A helical minibinder against a nuclear transport factor 2 family protein

We start with a 72-residue minibinder that lays its second and third helices against a nuclear transport factor 2 family protein from a Chitinophagaceae bacterium. Everything we will see, structures and outcomes alike, comes from prediction rather than measurement, and real binding may differ.

The target is: MNKSIAEFDAIRKTVDKYGEGISKGDIALLRSAFHPKAMMYGCHGESITMVEIEGLFSYVSAQESPLTTGEKHRYQITKMDLQGQVASVEVLQENCFGVHYVNYFQLLKIEGQWLIVSKAYDAVMTKESVQVTAQESKQVLAG

The starting binder is: QEEEVRKMIDSLEELIDNTDEDSDDEEEEEQFERLQAIYYALFFIKDKEIFRELKRDFKKLMEKFAEKFLEN

Modelled complex:
């Protein structure tokens, strides 16, 4: 399978299911980005988690969505590599419930569909991210 | 656990409230590190209702920290 605009677009659509699923609090959409056997590996400071992807869905379902709160959840693909039926994607994510993340996704094309099979991430909280979160909350309240 | 996170939130909130606007950068950094520690611990709370409550309180704490130290 060769690199093509169509393949890059398909992978981007899968990543958008992740990003939009979180933004809307749409667990069905979020789940559709992932293979059922997907794993999540994360760092929260010195703490490490290694869980089935259901942990992400549980975490997101416990939240009021950015769509409801007015929080400006943003994400951007910063790197995408594709070889055959395998892809690797780096995604910067801002203000996911007050937190910035750097995500590293591994994807496989399975039965014609690109699915995330691994999410590795680092959770970053900086003074700037706290300030951005606080300012967005004031804008929602003023609206 | 949840009890520890609640104590961390309450303690830091009181500390921020009692910190003079003239505090030095070292005090700000220490309070920010405590804010980060709460954030990392909060992620591991499994009870959904307790998590939602603690997250709400933590968000107010972030706002208080930003107002005291970051917005002038």
């Amino acid at each position: 399978m060769n690199k093509s605009i169509a393949e890059f677009d398909a992978i981007r659509k899968t990543v958008d299911k992740y990003g939009e699923g979180i933004s809307k609090g749409d667990i069905a959409l979020l789940r559709s980005a992932f293979h059922p056997k997907a794993m999540m590996y994360g760092c929260h400071g010195e703490s490490i988690t290694m869980v089935e992807i259901e942990g992400l869905f549980s975490y997101v379902s416990a939240q009021e969505s950015p769509l409801t709160t007015g929080e400006k959840h943003r994400y951007q693909i910063t790197k995408m590599d594709l070889q055959g039926q395998v892809a690797s994607v780096e995604v910067l994510q801002e203000n996911c419930f007050g937190v910035h993340y750097v995500n590293y996704f591994q994807l496989l094309k399975i039965e014609g569909q690109w699915l995330i099979v691994s999410k590795a991430y680092d959770a970053v909280m900086t003074k700037e991210s706290v300030q951005v979160t606080a300012q967005e909350s004031k804008q929602v309240l003023a609206g | 656990q949840e009890e520890e996170v609640r104590k961390m939130i309450d303690s830091l909130e009181e500390l921020i409230d009692n910190t003079d606007e003239d505090s030095d950068d070292e005090e700000e950094e220490e309070q920010f590190e405590r804010l980060q520690a709460i954030y990392y611990a909060l992620f591991f709370i499994k009870d959904k209702e307790i998590f939602r409550e603690l997250k709400r309180d933590f968000k107010k704490l972030m706002e208080k920290f930003a107002e005291k130290f970051l917005e002038n």

The binder's second helix runs from the target's K127 past M125 to H44 and Y59. The third passes the target's A62 and Q63 and follows its helix from V130 to K138. Substitutions always refer to the binder.

We begin with Y39→Q/K55→L/A66→F. Y39 rests on the target's V99 and M125 and hydrogen bonds to Y101, K55 bonds to its Q63, and A66 grazes its V130 and A134. The predicted effect is strongly negative. No reliable pose emerges, perhaps partly because polar glutamine suits a greasy patch poorly.

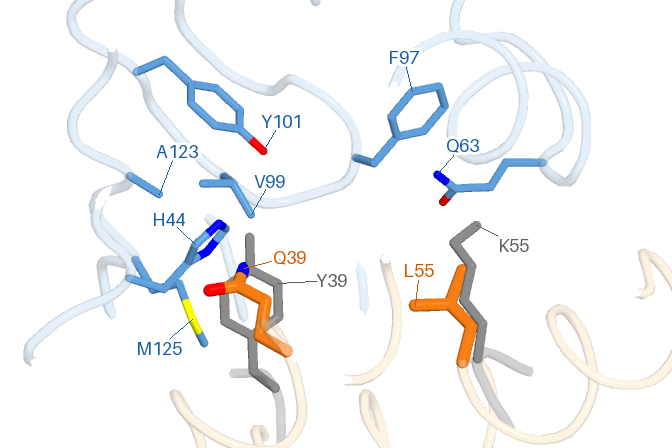
Y39→Q/K55→L near the target's Q63, V99, Y101 and M125, with old side chains gray, new ones orange and target residues blue. These views use one predicted model apiece and draw its polar contacts as dashes; the text goes by what most predictions agree on, which may be fewer bonds.

Next is E28→Q/Q36→K. E28 forms a salt bridge with the target's K127, and Q36 bonds to the backbone of its M125. This variant underperforms in silico. K36 still lies against M125, but both polar links disappear, and either loss could matter.

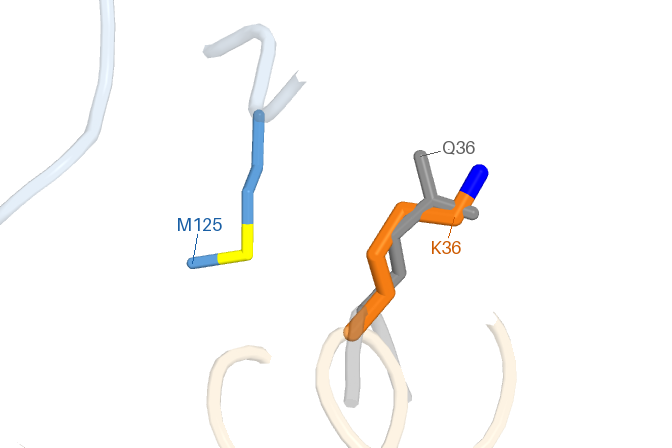
Q36→K beside the target's M125.

Now take Y40→G/F51→V/E63→V. Y40 leans on the target's H44 and G45, F51 on its Y59, A62 and Q63, and E63 touches its A134 and bonds to S137. Predicted binding is improved, and this becomes the best design so far. The G40 backbone bonds to the target's T49, V51 retains Y59 and A62, and V63 meets A134 and K138. The binder's E33 also gains a bond to the target's E46 backbone. Smaller side chains may let the helices settle closer.

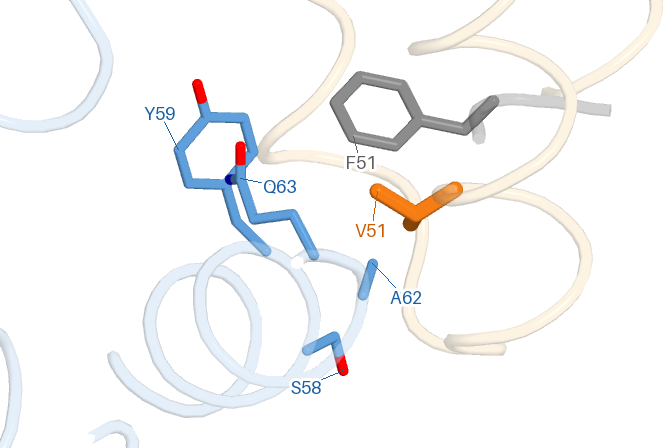
F51→V with the target's S58, Y59, A62 and Q63.

On that new base comes E29→I/F43→N/K48→Y. E29 pairs with the target's K127, F43 nestles among its M40, H44, L56 and Y59, and K48 skims its S58, S61 and A62. The result is a much poorer predicted binder, with no dependable placement. Giving up a charge pair and a large nonpolar ring together is a plausible cause.

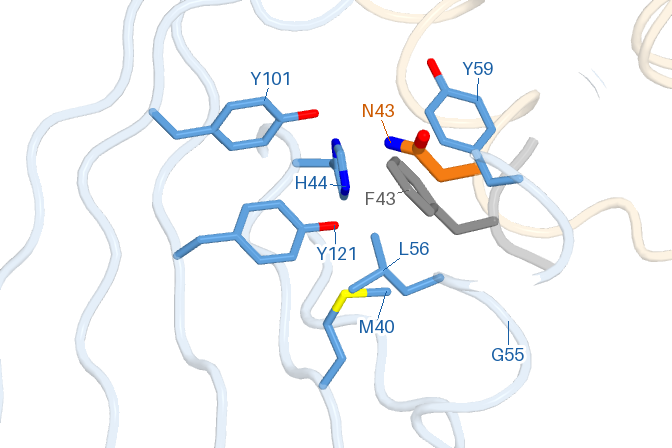
F43→N among the target's M40, H44, L56 and Y59.

In L35→F/Y39→F, the leucine touches the target's V130, while the tyrosine sits against its H44, Y59, V99 and M125 and bonds to Y59 and Y101. The pair is predicted to be harmful. F39 keeps the packing without the hydrogen bonds, and F35 finds no lasting partner. We cannot separate the two effects.

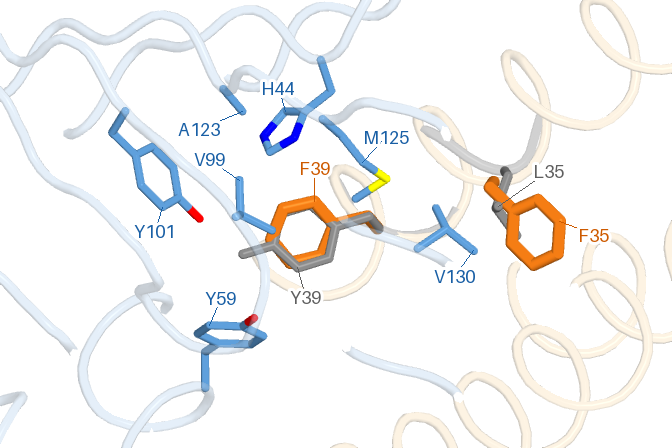
L35→F/Y39→F near the target's Y59, Y101, M125 and V130.

Consider E33→D/K55→R/L70→K. E33 bonds to the target's E46 backbone and K55 to its Y59 and Q63. L70 lies across its K127, V130 and Q131, with a backbone bond to Q131. Predicted binding is reduced. R55 preserves its bonds, but the shorter D33 stays near E46's like charge without one, and K70 trades packing for probable repulsion from the target's K138.

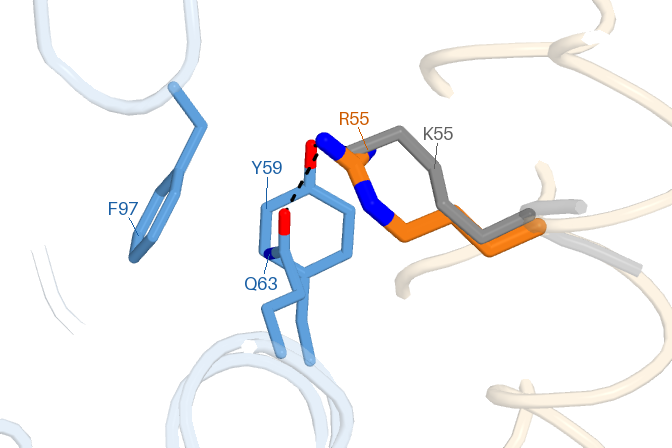
K55→R beside the target's Y59, Q63 and F97.

Then we have Q36→S/F43→Y/M62→V. Q36 now touches the target's H44 and M125 and bonds to its G45 backbone, F43 fills the site by its M40, and M62 meets its V130 and T133. The variant underperforms badly in silico. S36 hardly reaches M125, Y43 exchanges M40 and L56 for T49, and V62 moves to T133 and A134. A hydroxyl may fit poorly at 43.

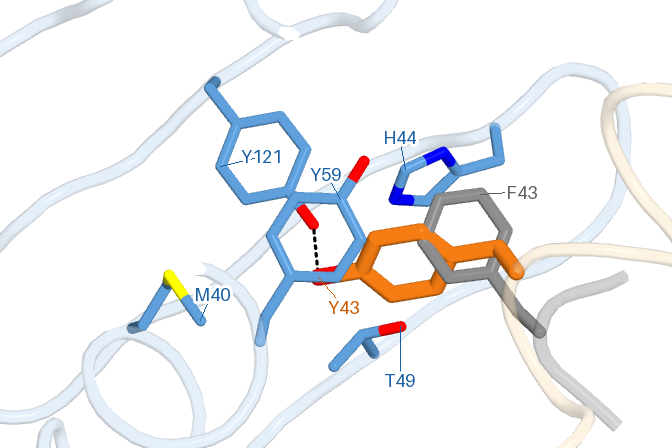
F43→Y with the target's M40, H44, T49 and Y59, the old binder overlaid on the new pose.

E28→D/Q36→H/L70→D alters the salt bridge to the target's K127, the contact with its H44 and M125, and the leucine on its V130. The predicted effect is sharply negative. H36 keeps its contacts and adds a bond to the target's A123 backbone. However, D28 scarcely reaches K127 and D70 holds nothing steadily, so the short aspartates are the likelier culprits.

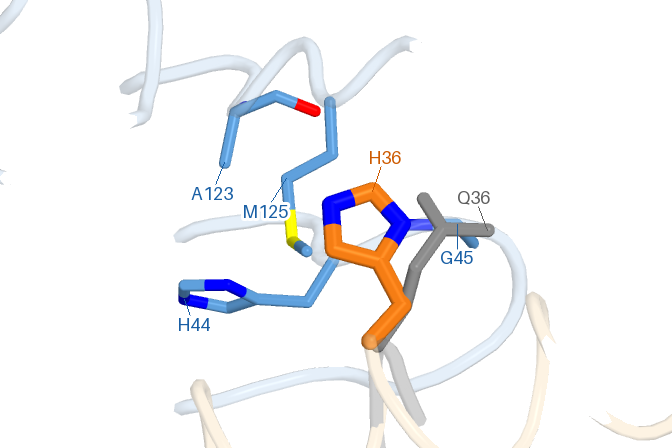
Q36→H with the target's H44, G45, A123 and M125.

E28→R/F43→N again changes a partner of the target's K127 and the ring beside its M40 and Y59. Predicted binding falls steeply, and the pose becomes uncertain. Arginine would face a like charge, and asparagine would leave the nonpolar site underfilled.

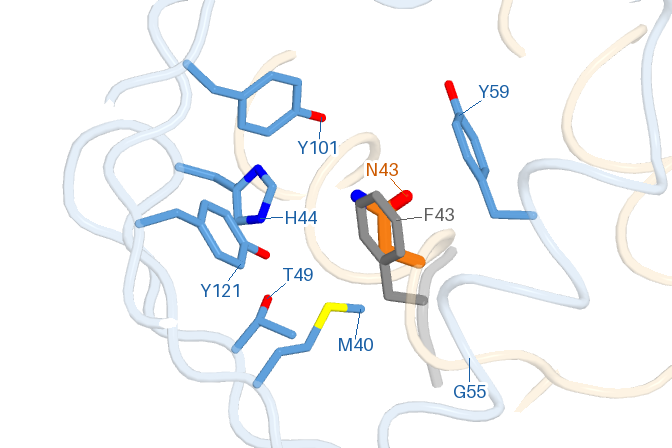
F43→N near the target's M40, H44 and Y59, overlaid on the earlier pose.

We turn to G40→L/F43→M/E67→D. G40 bonds to the target's T49, F43 occupies the site by its M40, and E67 pairs with its K138. This is a poorer predicted binder, and the pose shifts. D67 keeps the salt bridge, but L40 touches the target's H44 instead of T49, and M43 retains only H44 and Y59. Bulk at 40 may push the helix aside.

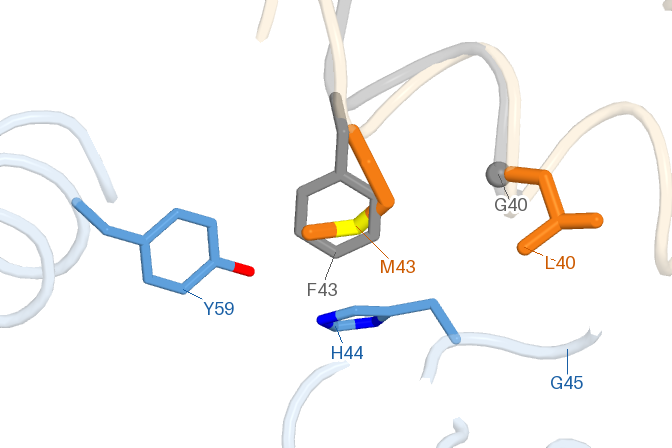
G40→L/F43→M near the target's H44, G45 and Y59, the old binder overlaid on the new pose.

In R52→P/K59→Q/L70→Y, the arginine bonds to the target's A62 backbone, the lysine brushes its S137, and the leucine covers its K127, V130 and Q131. The combination is predicted to be very harmful, and no trustworthy complex forms. Proline lacks the backbone hydrogen a helix uses and may distort the third helix.

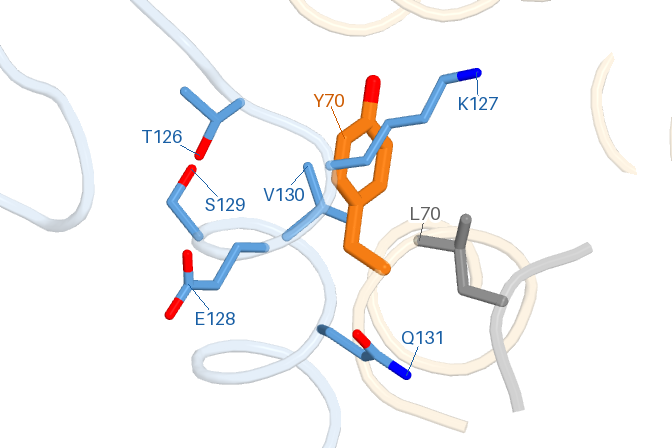
L70→Y near the target's K127, V130 and Q131, overlaid on the earlier pose.

R52→I/K55→R/L70→I revisits the bond to the target's A62, the bonds to its Y59 and Q63, and the packing around its V130. Predicted binding is greatly reduced. All of those hydrogen bonds vanish, I70 loses V130 and the Q131 backbone bond, and the binder's E33 leaves the target's E46. The interface appears to loosen throughout.

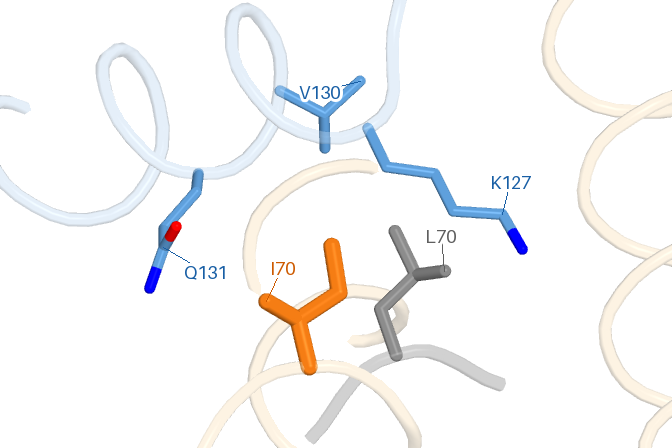
L70→I with the target's K127, V130 and Q131.

Next, F43→P/L70→Y/E71→L replaces the ring by the target's M40, the leucine on its V130 and a salt bridge to its K138. The predicted effect is heavily negative, with no credible pose. Proline probably both empties the ring's site and disturbs the second helix.

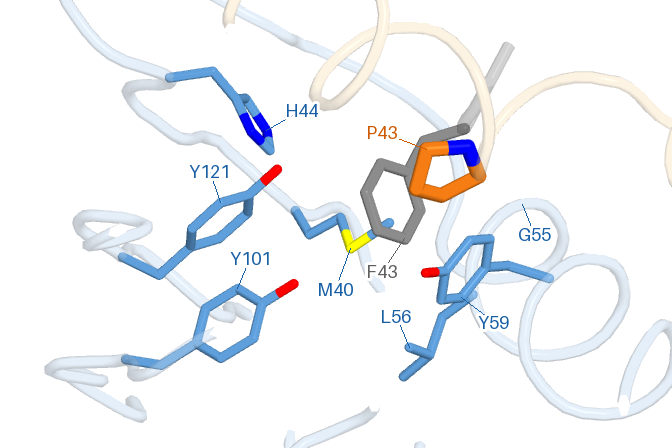
F43→P among the target's M40, H44, L56 and Y59, overlaid on the earlier pose.

With Q36→I/A66→E, we change the glutamine bonded to the target's G45 and an alanine lightly touching its V130, Q131 and A134. The variant is a far poorer predicted binder. E66 gains a salt bridge to the target's K138, but I36 keeps only M125, and the binder's E33 loses its bond to E46. Apparently a new charge pair is not enough.

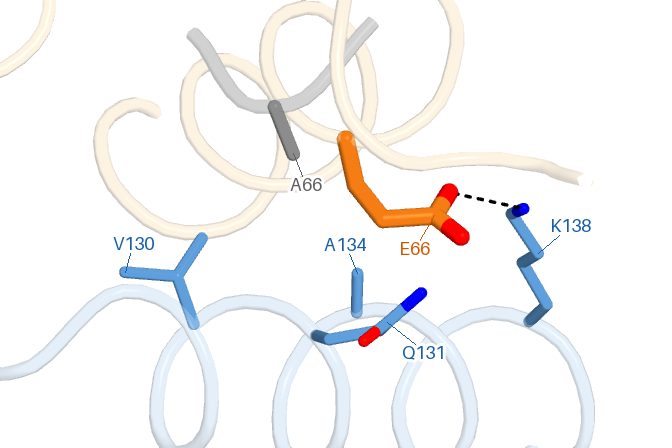
A66→E with the target's V130, Q131, A134 and K138.

Now K55→D/M62→I. K55 bonds to the target's Y59 and Q63, and M62 rests on its V130 and T133. This variant outperforms in silico and becomes the best design so far. D55 bonds to Q63, as the binder's K59 now does too. I62 sits on T133 and A134, while the binder's F32 picks up V130. The third helix may be better seated, though valine at 62 made the same contacts in a variant that fared badly.

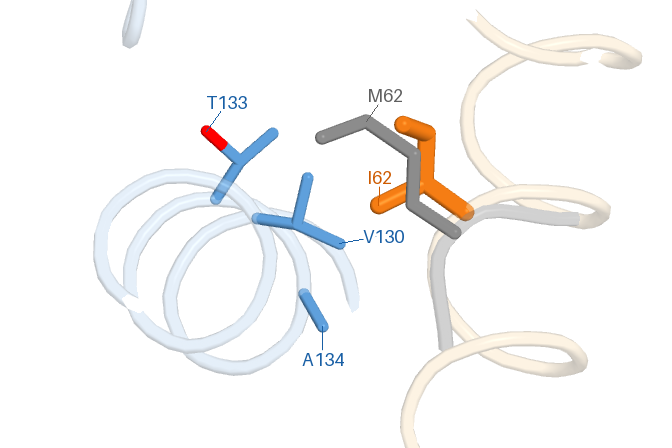
M62→I with the target's V130, T133 and A134.

From there we try F32→Q/D55→F/L70→Y. F32 spans the target's M125, T126, K127 and V130, D55 bonds to its Q63, and L70 holds its V130 and Q131. Predicted binding drops markedly. Q32 keeps only a bond to the M125 backbone, and both salt bridges to K127 disappear. F55 and Y70 pack but lose their hydrogen bonds. The ring at 32 may have steadied this end of the interface.

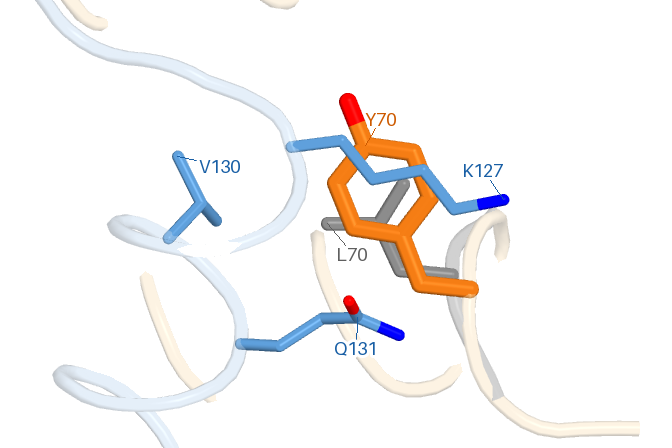
L70→Y beside the target's K127, V130 and Q131.

In Q36→K/Y39→L/F44→A, the glutamine bonds to the target's G45, the tyrosine bonds to its Y101, and the phenylalanine lies on its T49 and V51. The set is predicted to be helpful, giving a new best design so far. K36 and L39 keep their predecessors' packing without those bonds, A44 just grazes the target's V51, and the binder's F43 reaches the target's Y121. Nonpolar fit seems to matter more here than the bonds. K36 also appeared in a variant that underperformed, so it earns no separate credit.

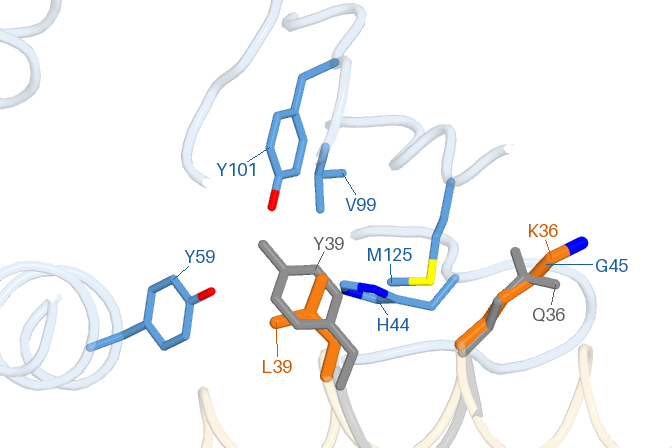
Q36→K/Y39→L with the target's H44, Y59, V99 and M125.

Building on that, E28→Q/E29→R/L39→M changes both partners of the target's K127 and the leucine against its V99 and M125. The predicted effect is severely negative, leaving no convincing pose. Methionine is still nonpolar, so the likelier cause is turning attraction to K127 into repulsion.

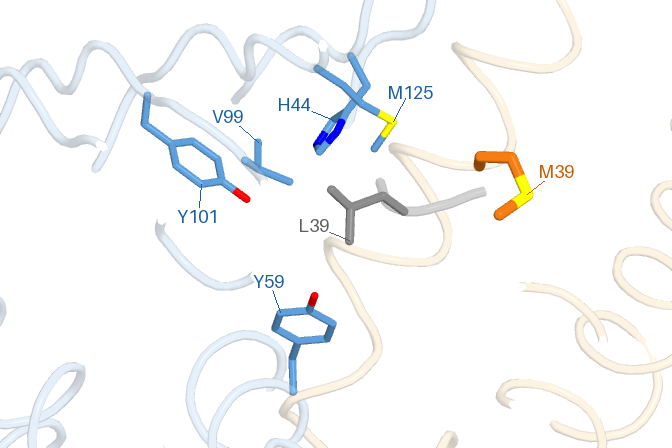
L39→M near the target's H44, Y59, V99 and M125, overlaid on the earlier pose.

E29→Y/D55→L replaces a salt bridge to the target's K127 and a hydrogen bond to its Q63. The variant underperforms in silico. Y29 has no stable partner, L55 merely packs against the target's Y59 and Q63, and the binder's E33 leaves E46. The added packing does not seem to repay the lost polar links.

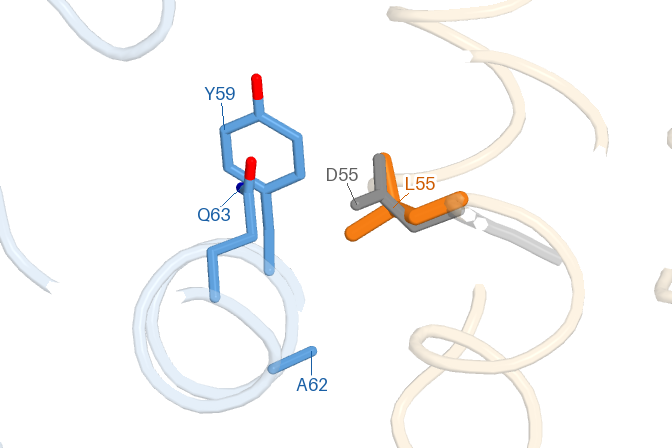
D55→L with the target's Y59, A62 and Q63.

The best design overall therefore carries Q36→K/Y39→L/Y40→G/F44→A/F51→V/K55→D/M62→I/E63→V. It is a much better predicted binder than the start, with a confidently modelled interface.

Its sequence is: QEEEVRKMIDSLEELIDNTDEDSDDEEEEEQFERLKAILGALFAIKDKEIVRELDRDFKKLIVKFAEKFLEN

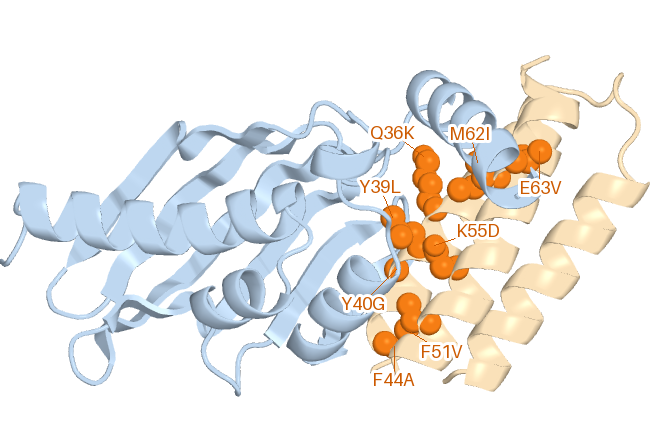
The final complex, with the target pale blue, the binder pale orange and side chains that differ from the start as orange spheres.

So what does this target want? Because substitutions always came in groups, each preference is an inference. The predictions favor a nonpolar core on the binder: phenylalanine at 32 over the target's M125 and V130, leucine at 39 against its V99 and M125, phenylalanine at 43 by its M40, H44 and Y59, and leucine at 70 on its V130 and Q131. Around that core they favor small residues at 40, 44 and 51, and branched nonpolar ones at 62 and 63 along the target's T133 to K138.

For polar contacts, the predictions favor glutamates at 28 and 29 facing the target's K127, glutamate at 33 reaching its E46 backbone, a long side chain such as lysine at 36 along its H44 and M125, and aspartate at 55 bonding to its Q63. They disfavor positive charge opposite K127, proline in either contacting helix, and replacement of the binder's F43 or L70, since every variant that changed either is a poorer predicted binder.